# A minibinder against an AsnC family regulator, residue by residue

The starting design was a helical minibinder of 91 residues that rested its first and third helices against a bacterial AsnC family transcriptional regulator. All structures and binding effects described here come from prediction, and none was measured.

Target sequence: MASDRQLKLLDKTSWQILAILQENARIPFKELGKQVRLSAPAVAERVRRLEEAGIITRYRAELNLEKLGLSIMAFVTFRSFPDKCEELKLLLHESPEVQSSYRITGSDHYLAKVSVTSVGHLEQLVDRFITYSTVTTSIVLSTPISGRVIDDEIFPEVVEK

Starting binder sequence: MLSPEQIRTLRYYARGHLDHLRYGPPALARRGYPPYEQLMDNFAETVDELLAESGIADDEDAFVAFAVEELGLSREEALSLYREILRARRR

Binder helix 1 ran along the target helix spanning A40 to E52. The binder's E5 formed salt bridges with target R48 and R49, while its R8, T9 and Y12 gathered around R48 and its Y13 lay against target F29 and A44. On binder helix 3, Q38 and N42 hydrogen-bonded to the target backbone at A25 and F29, and T46, E49 and L50 covered target P41. From the loop before that helix, binder P34 leaned on target Y59.

## Helix 1 and target R48

The first mutant, T9N in helix 1, was computed to be strongly unfavorable. The threonine had fitted against target A44 and E45 and hydrogen-bonded to R48, whereas the mutant could not be placed reliably on the target. Asparagine can also form hydrogen bonds, so the site may depend on threonine's compact, branched shape. The starting design remained the current lead.

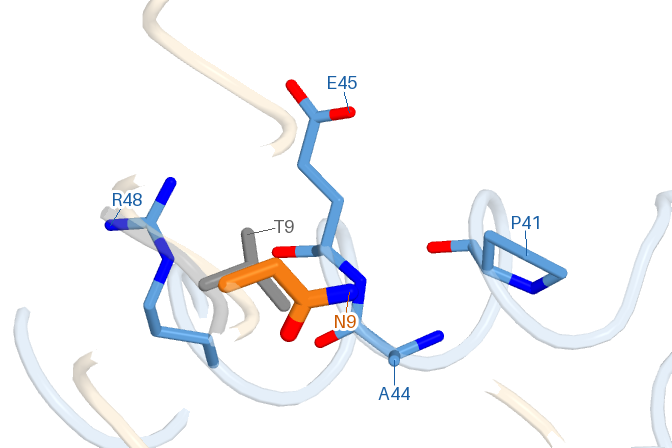
T9N overlaid on the earlier pose, with the old side chain in gray, the new one in orange, and target P41, A44, E45 and R48 in blue. These views use one predicted model apiece and draw its polar contacts as dashes; some don't hold up in repeat predictions, and the text doesn't count them.

Y12W/A29L, in helices 1 and 2, was also computed to be strongly unfavorable. Binder Y12 had lain across target R48, E51 and E52 with a hydrogen bond to E51, while binder A29 had only grazed target R58. No dependable binding mode emerged for the pair. Replacing the phenol with a bulkier indole is a plausible cause, but the leucine could have contributed too.

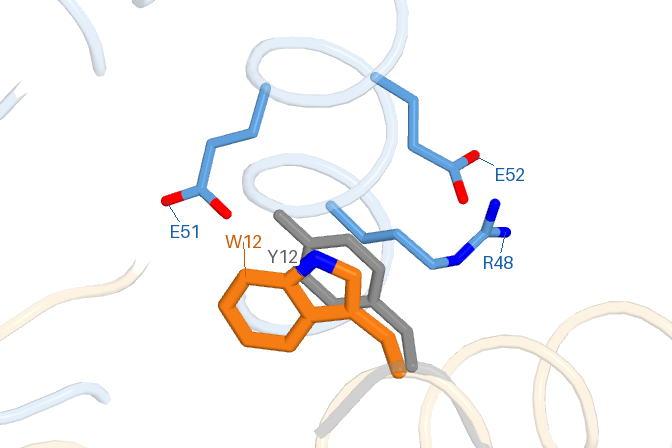
Y12W superimposed on the earlier pose, beside target R48, E51 and E52.

The helix 1 charge reversal R8E came out as highly unfavorable in the calculation. The arginine had formed a salt bridge with target E52 and rested against target R48 despite their shared charge. A glutamate would give up that bridge and might repel E52, although the mutant's placement was too uncertain to confirm this.

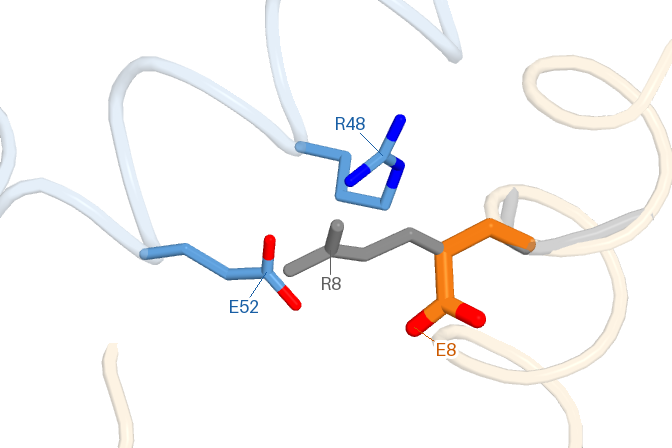
R8E with target R48 and E52.

## The target's loops and the edge of the interface

H17L/D19A/Q38Y was computed to be favorable and became the current lead. Binder positions 17 and 19, in helix 1, had no persistent target contact before or after. In helix 3, Q38 had touched target R26 and hydrogen-bonded to the A25 backbone. Y38 instead lay against both R26 and I27 and bonded to the I27 backbone.

Elsewhere, binder G32 gained a backbone-to-backbone hydrogen bond with target Y59, and binder P35 settled against target R26. Binder E45 traded its hydrogen bond to the target K30 backbone for packing against that residue, and binder Y12 lost its packing with target E51. An aromatic ring covering the target loop is an attractive explanation, but the gain belongs to the three substitutions together.

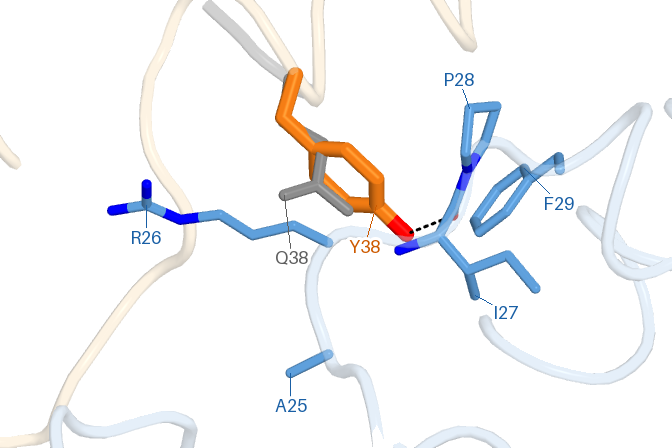
Q38Y alongside target A25, R26, I27, P28 and F29.

For R31N in helix 2, the computed effect was strongly unfavorable, and the lead kept its arginine. That residue had only brushed target R58 and Y59, yet the mutant had no trustworthy docked arrangement. Such light contacts do not explain so large a loss.

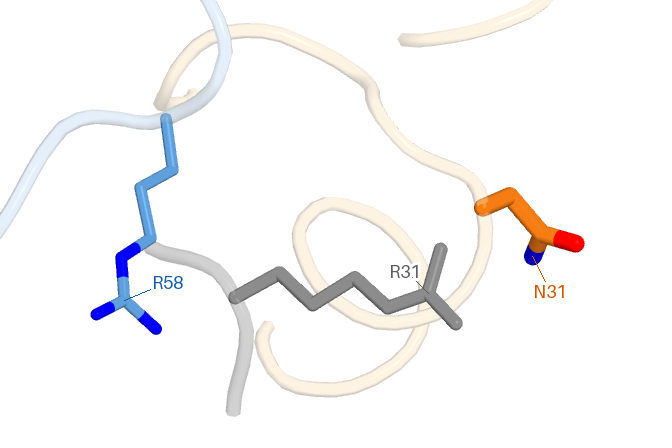
R31N laid over the earlier pose, near target R58.

G16K in helix 1 was computed to be favorable and was carried forward. The glycine had made no lasting contact, while the lysine just reached target E51. A positive charge near that carboxylate may have helped, as may replacing a flexible glycine with a residue better suited to a helix.

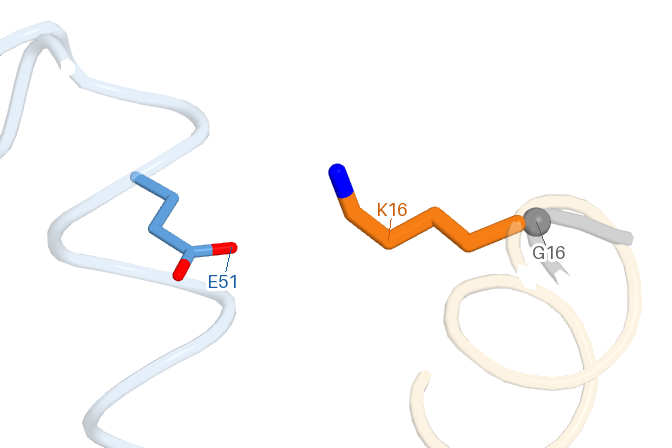
G16K and target E51.

## Around target F29

Y38W in helix 3 was computed to be about neutral, so tyrosine stayed. The tryptophan preserved the contacts with target R26 and I27, added a hydrogen bond to the R26 backbone, and extended to target F29 and Y59. Meanwhile, binder P35 lost its packing against R26. The site evidently had room for a larger ring, but the wider footprint brought no predicted advantage.

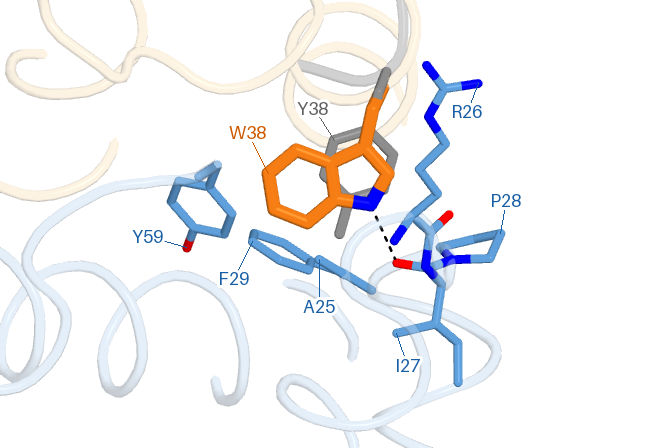
Y38W among target A25, R26, I27, P28, F29 and Y59.

In helix 1, Y13L was computed to be strongly unfavorable. In the current lead, the tyrosine nestled against target F29, A44 and R48 and hydrogen-bonded to the backbone of A44 and R48. With leucine, the complex could not be modelled with confidence. Leucine is hydrophobic but shorter, and it lacks both the ring and the hydroxyl.

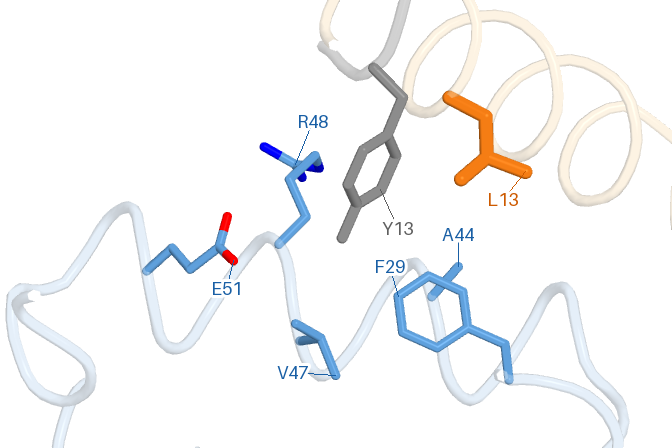
Y13L with target F29, A44, V47, R48 and E51.

Y13V, at the same position, was likewise predicted to be highly unfavorable. It too left the binder without a well-defined placement. Valine is even less able to span the space between target F29 and R48, and its side chain cannot hydrogen-bond. The two mutants suggested that aliphatic character alone was insufficient, without separating the roles of ring and hydroxyl.

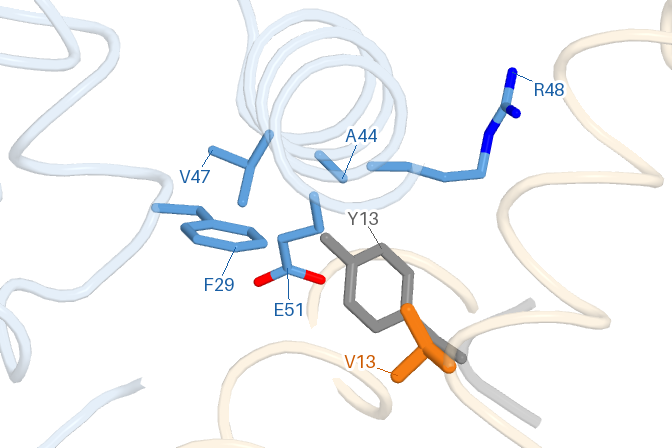
Y13V facing target F29, A44, V47, R48 and E51.

Back in helix 3, the calculation rated Y38R strongly unfavorable. The arginine touched target R26 and P28 and bonded to the R26 backbone, but it gave up the packing and hydrogen bond at I27 that tyrosine and tryptophan had shared. That loss, perhaps compounded by a positive charge beside target R26, is a likely reason.

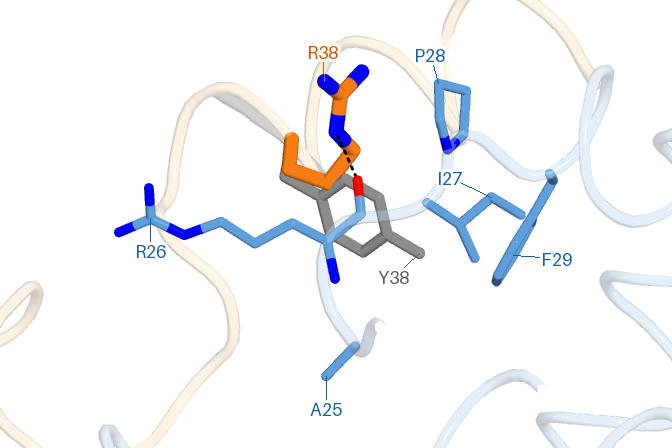
R at binder position 38 (Y38R), next to target A25, R26, I27, P28 and F29.

One helical turn along, N42S was computed to be unfavorable by a wide margin. Serine still touched target F29 and hydrogen-bonded to its backbone, as asparagine had. However, binder Y38 lost its packing and hydrogen bond with target I27. The shorter side chain may have shifted how helix 3 sat, keeping its own contact at a neighbor's expense. The current lead stayed unchanged through this group of mutants.

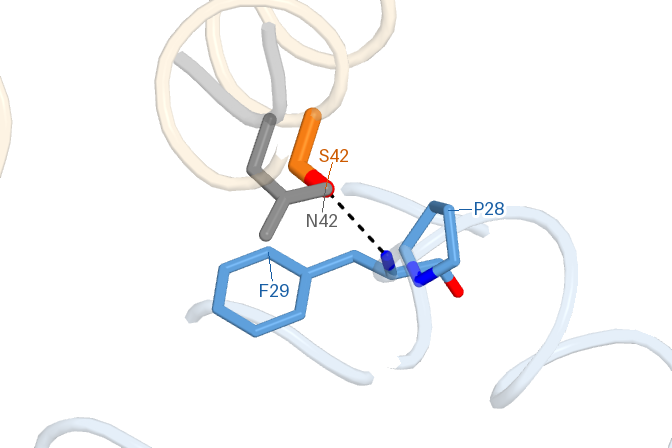
N42S beside target P28 and F29.

## The charged face of the target helix

The helix 1 pair R8D/T9Y was computed to be strongly unfavorable. In the current lead, binder R8 still rested on target R48 but no longer bridged to E52, and binder T9 retained its contacts with target A44, E45 and R48. The mutant gave no reliable complex. Tyrosine may have been too large for the threonine's space, and aspartate is short and a poor helix former, but their effects could not be separated.

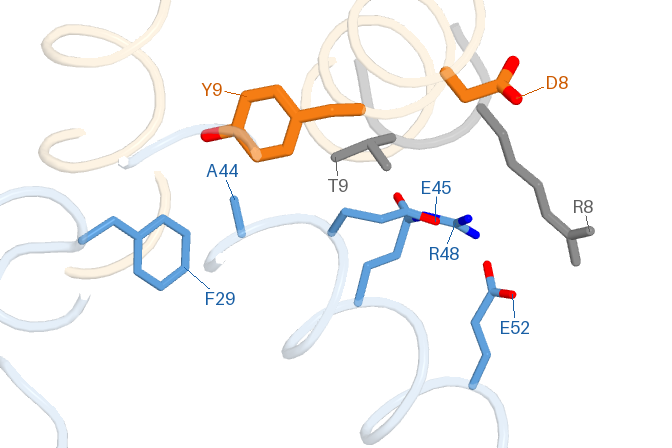
R8D/T9Y with target F29, A44, E45, R48 and E52.

Y12F, which removed only a hydroxyl from helix 1, was computed to be unfavorable and was not kept. Phenylalanine maintained the packing against target R48, E51 and E52 but could not hydrogen-bond to E51. This clean comparison suggests that the polar contact added something beyond what the ring supplied.

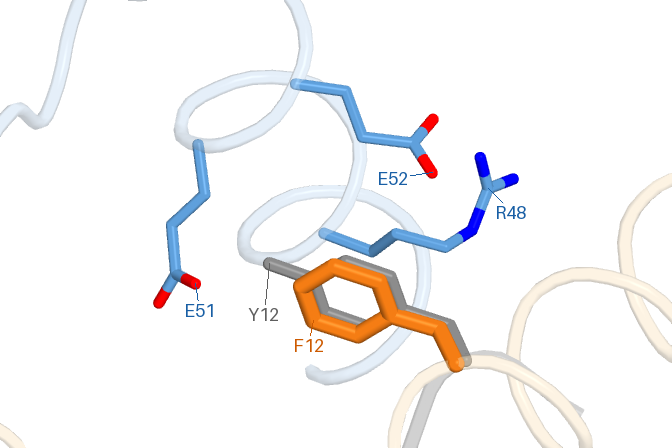
Y12F against target R48, E51 and E52.

## The target P41 patch and the binder loop

The prediction for E49M in helix 3 was unfavorable, so glutamate remained. Both side chains lay against target P41, and the contacts offer no clear explanation. A more hydrophobic residue was not automatically an advantage beside this proline.

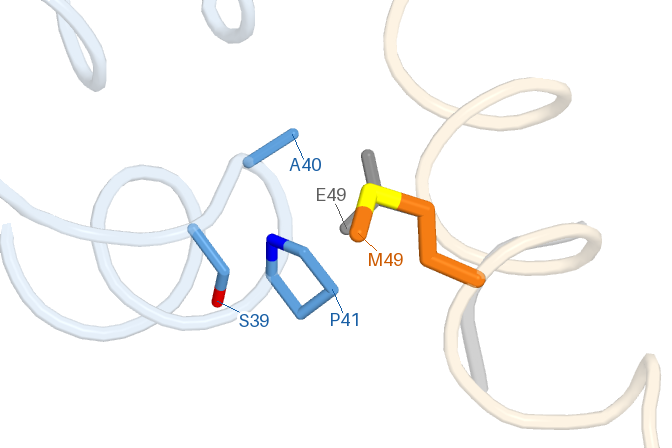
E49M near target S39, A40 and P41.

In the binder loop, P35Q was computed to be unfavorable and was set aside. Proline had packed against target R26, which glutamine only skimmed, and the backbone hydrogen bond between binder G32 and target Y59 disappeared. A new salt bridge from binder K16 to target E51 did not make up the difference. Proline's rigidity may have held the loop in a shape that presented G32 to the target.

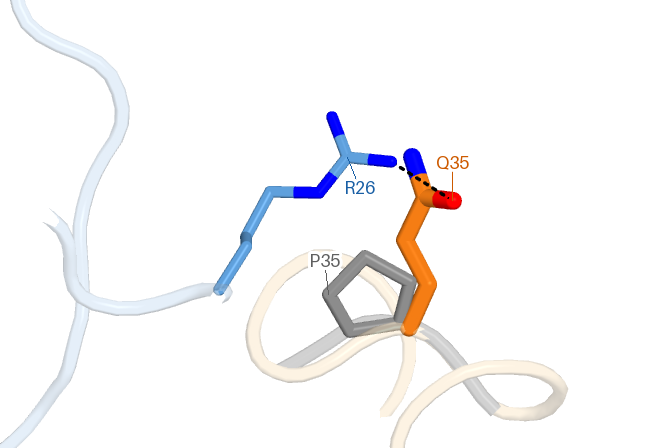
P35Q and target R26.

T46I in helix 3 was computed to be favorable and joined the current lead. Threonine had contacted target P41, while isoleucine reached both P41 and A44. The substitution kept the branched shape and replaced a hydroxyl with a larger hydrocarbon group, which probably suited the nonpolar surface formed by proline and alanine.

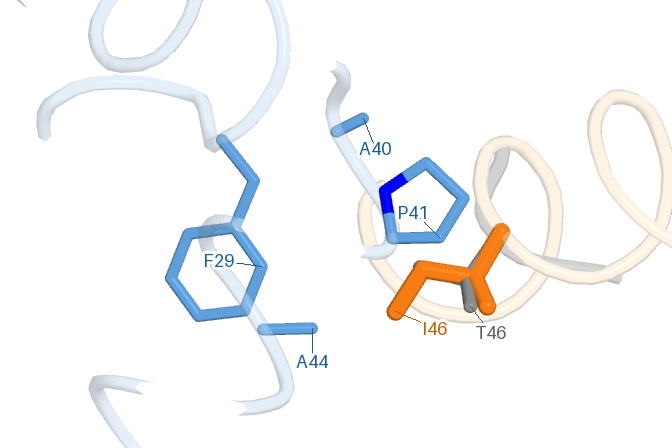
T46I with target F29, A40, P41 and A44.

L28A/Y33W, in helix 2 and the following loop, had a favorable computed effect, and both substitutions were retained. Binder position 28 had no consistent target contact with either side chain. Binder Y33 had rested on target E51, whereas W33 only lightly met target Y59, and binder P35 loosened from target R26. These contacts do not account for the gain, which may have arisen within the binder's own fold and cannot be assigned to either substitution.

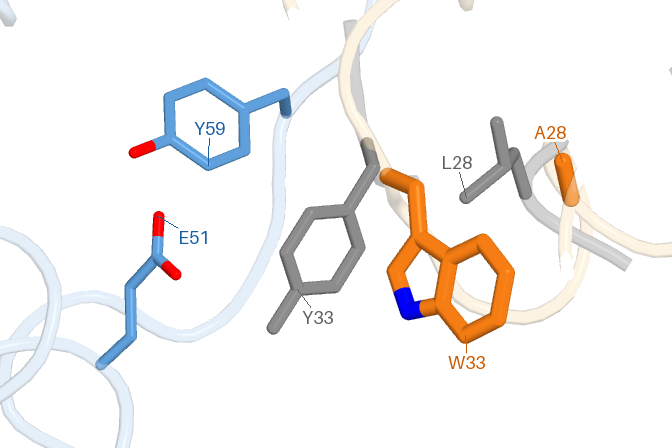
L28A/Y33W shown with target E51 and Y59.

R8E/T9D/P35W, spanning helix 1 and the loop, was computed to be strongly unfavorable and was dropped. Binder R8 and T9 had both engaged target R48, with T9 also against A44 and E45, while binder P35 was by then only grazing target R26. The mutant's position on the target was unresolved. Aspartate may have been repelled by target E45, but R8E had already been damaging alone, and tryptophan also removed the loop's proline.

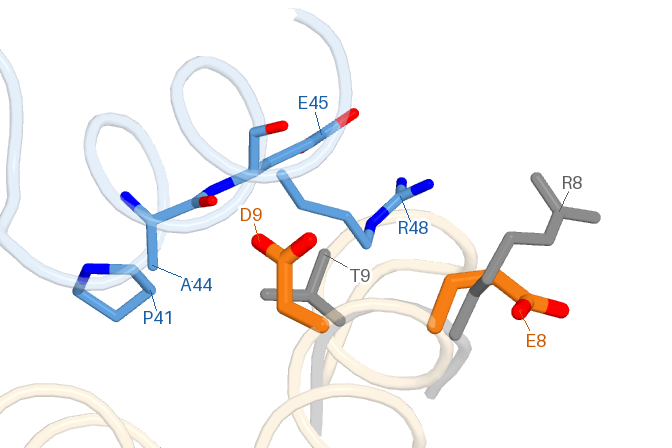
R8E and T9D overlaid on the earlier pose, with target P41, A44, E45 and R48.

## The whole interface

The best design overall was the lead that emerged from L28A/Y33W. It carried G16K/H17L/D19A/L28A/Y33W/Q38Y/T46I and was computed to be far more favorable than the start. Its confidently modelled interface included salt bridges from binder K16 to target E51 and from binder E45 to target K30.

Final binder sequence: MLSPEQIRTLRYYARKLLAHLRYGPPAAARRGWPPYEYLMDNFAEIVDELLAESGIADDEDAFVAFAVEELGLSREEALSLYREILRARRR

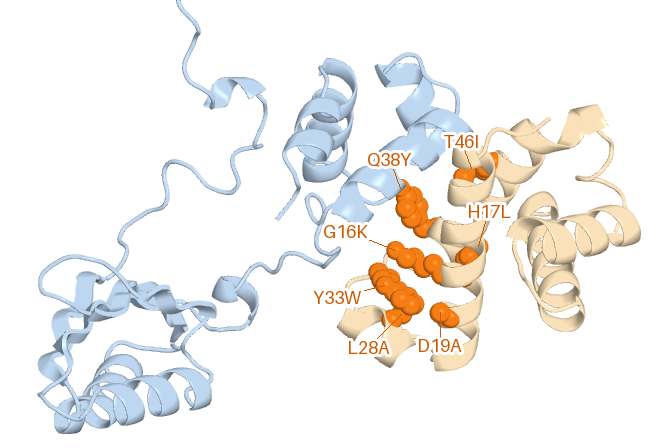
The whole final complex, with the target in pale blue, the binder in pale orange, and side chains that differ from the start as orange spheres.

Against the target's charged helix, the predictions favored a precise arrangement on binder helix 1: arginine at 8, a compact threonine at 9, and tyrosines at 12 and 13 that both packed and hydrogen-bonded. A lysine at 16, near target E51, complemented them. Along the target stretch from R26 to F29, they favored a hydrogen-bonding aromatic at binder position 38, either tyrosine or tryptophan, supported by asparagine at 42. Over target P41 and A44, they preferred nonpolar isoleucine to threonine at binder position 46.

The predictions argued against an acidic residue at binder position 8, aliphatic replacements at 13, removal of the hydroxyl at 12, and changes that pulled position 38 away from target I27. They also favored keeping binder R31, P35 and E49, each of which mattered more than its modest contact with the target suggested.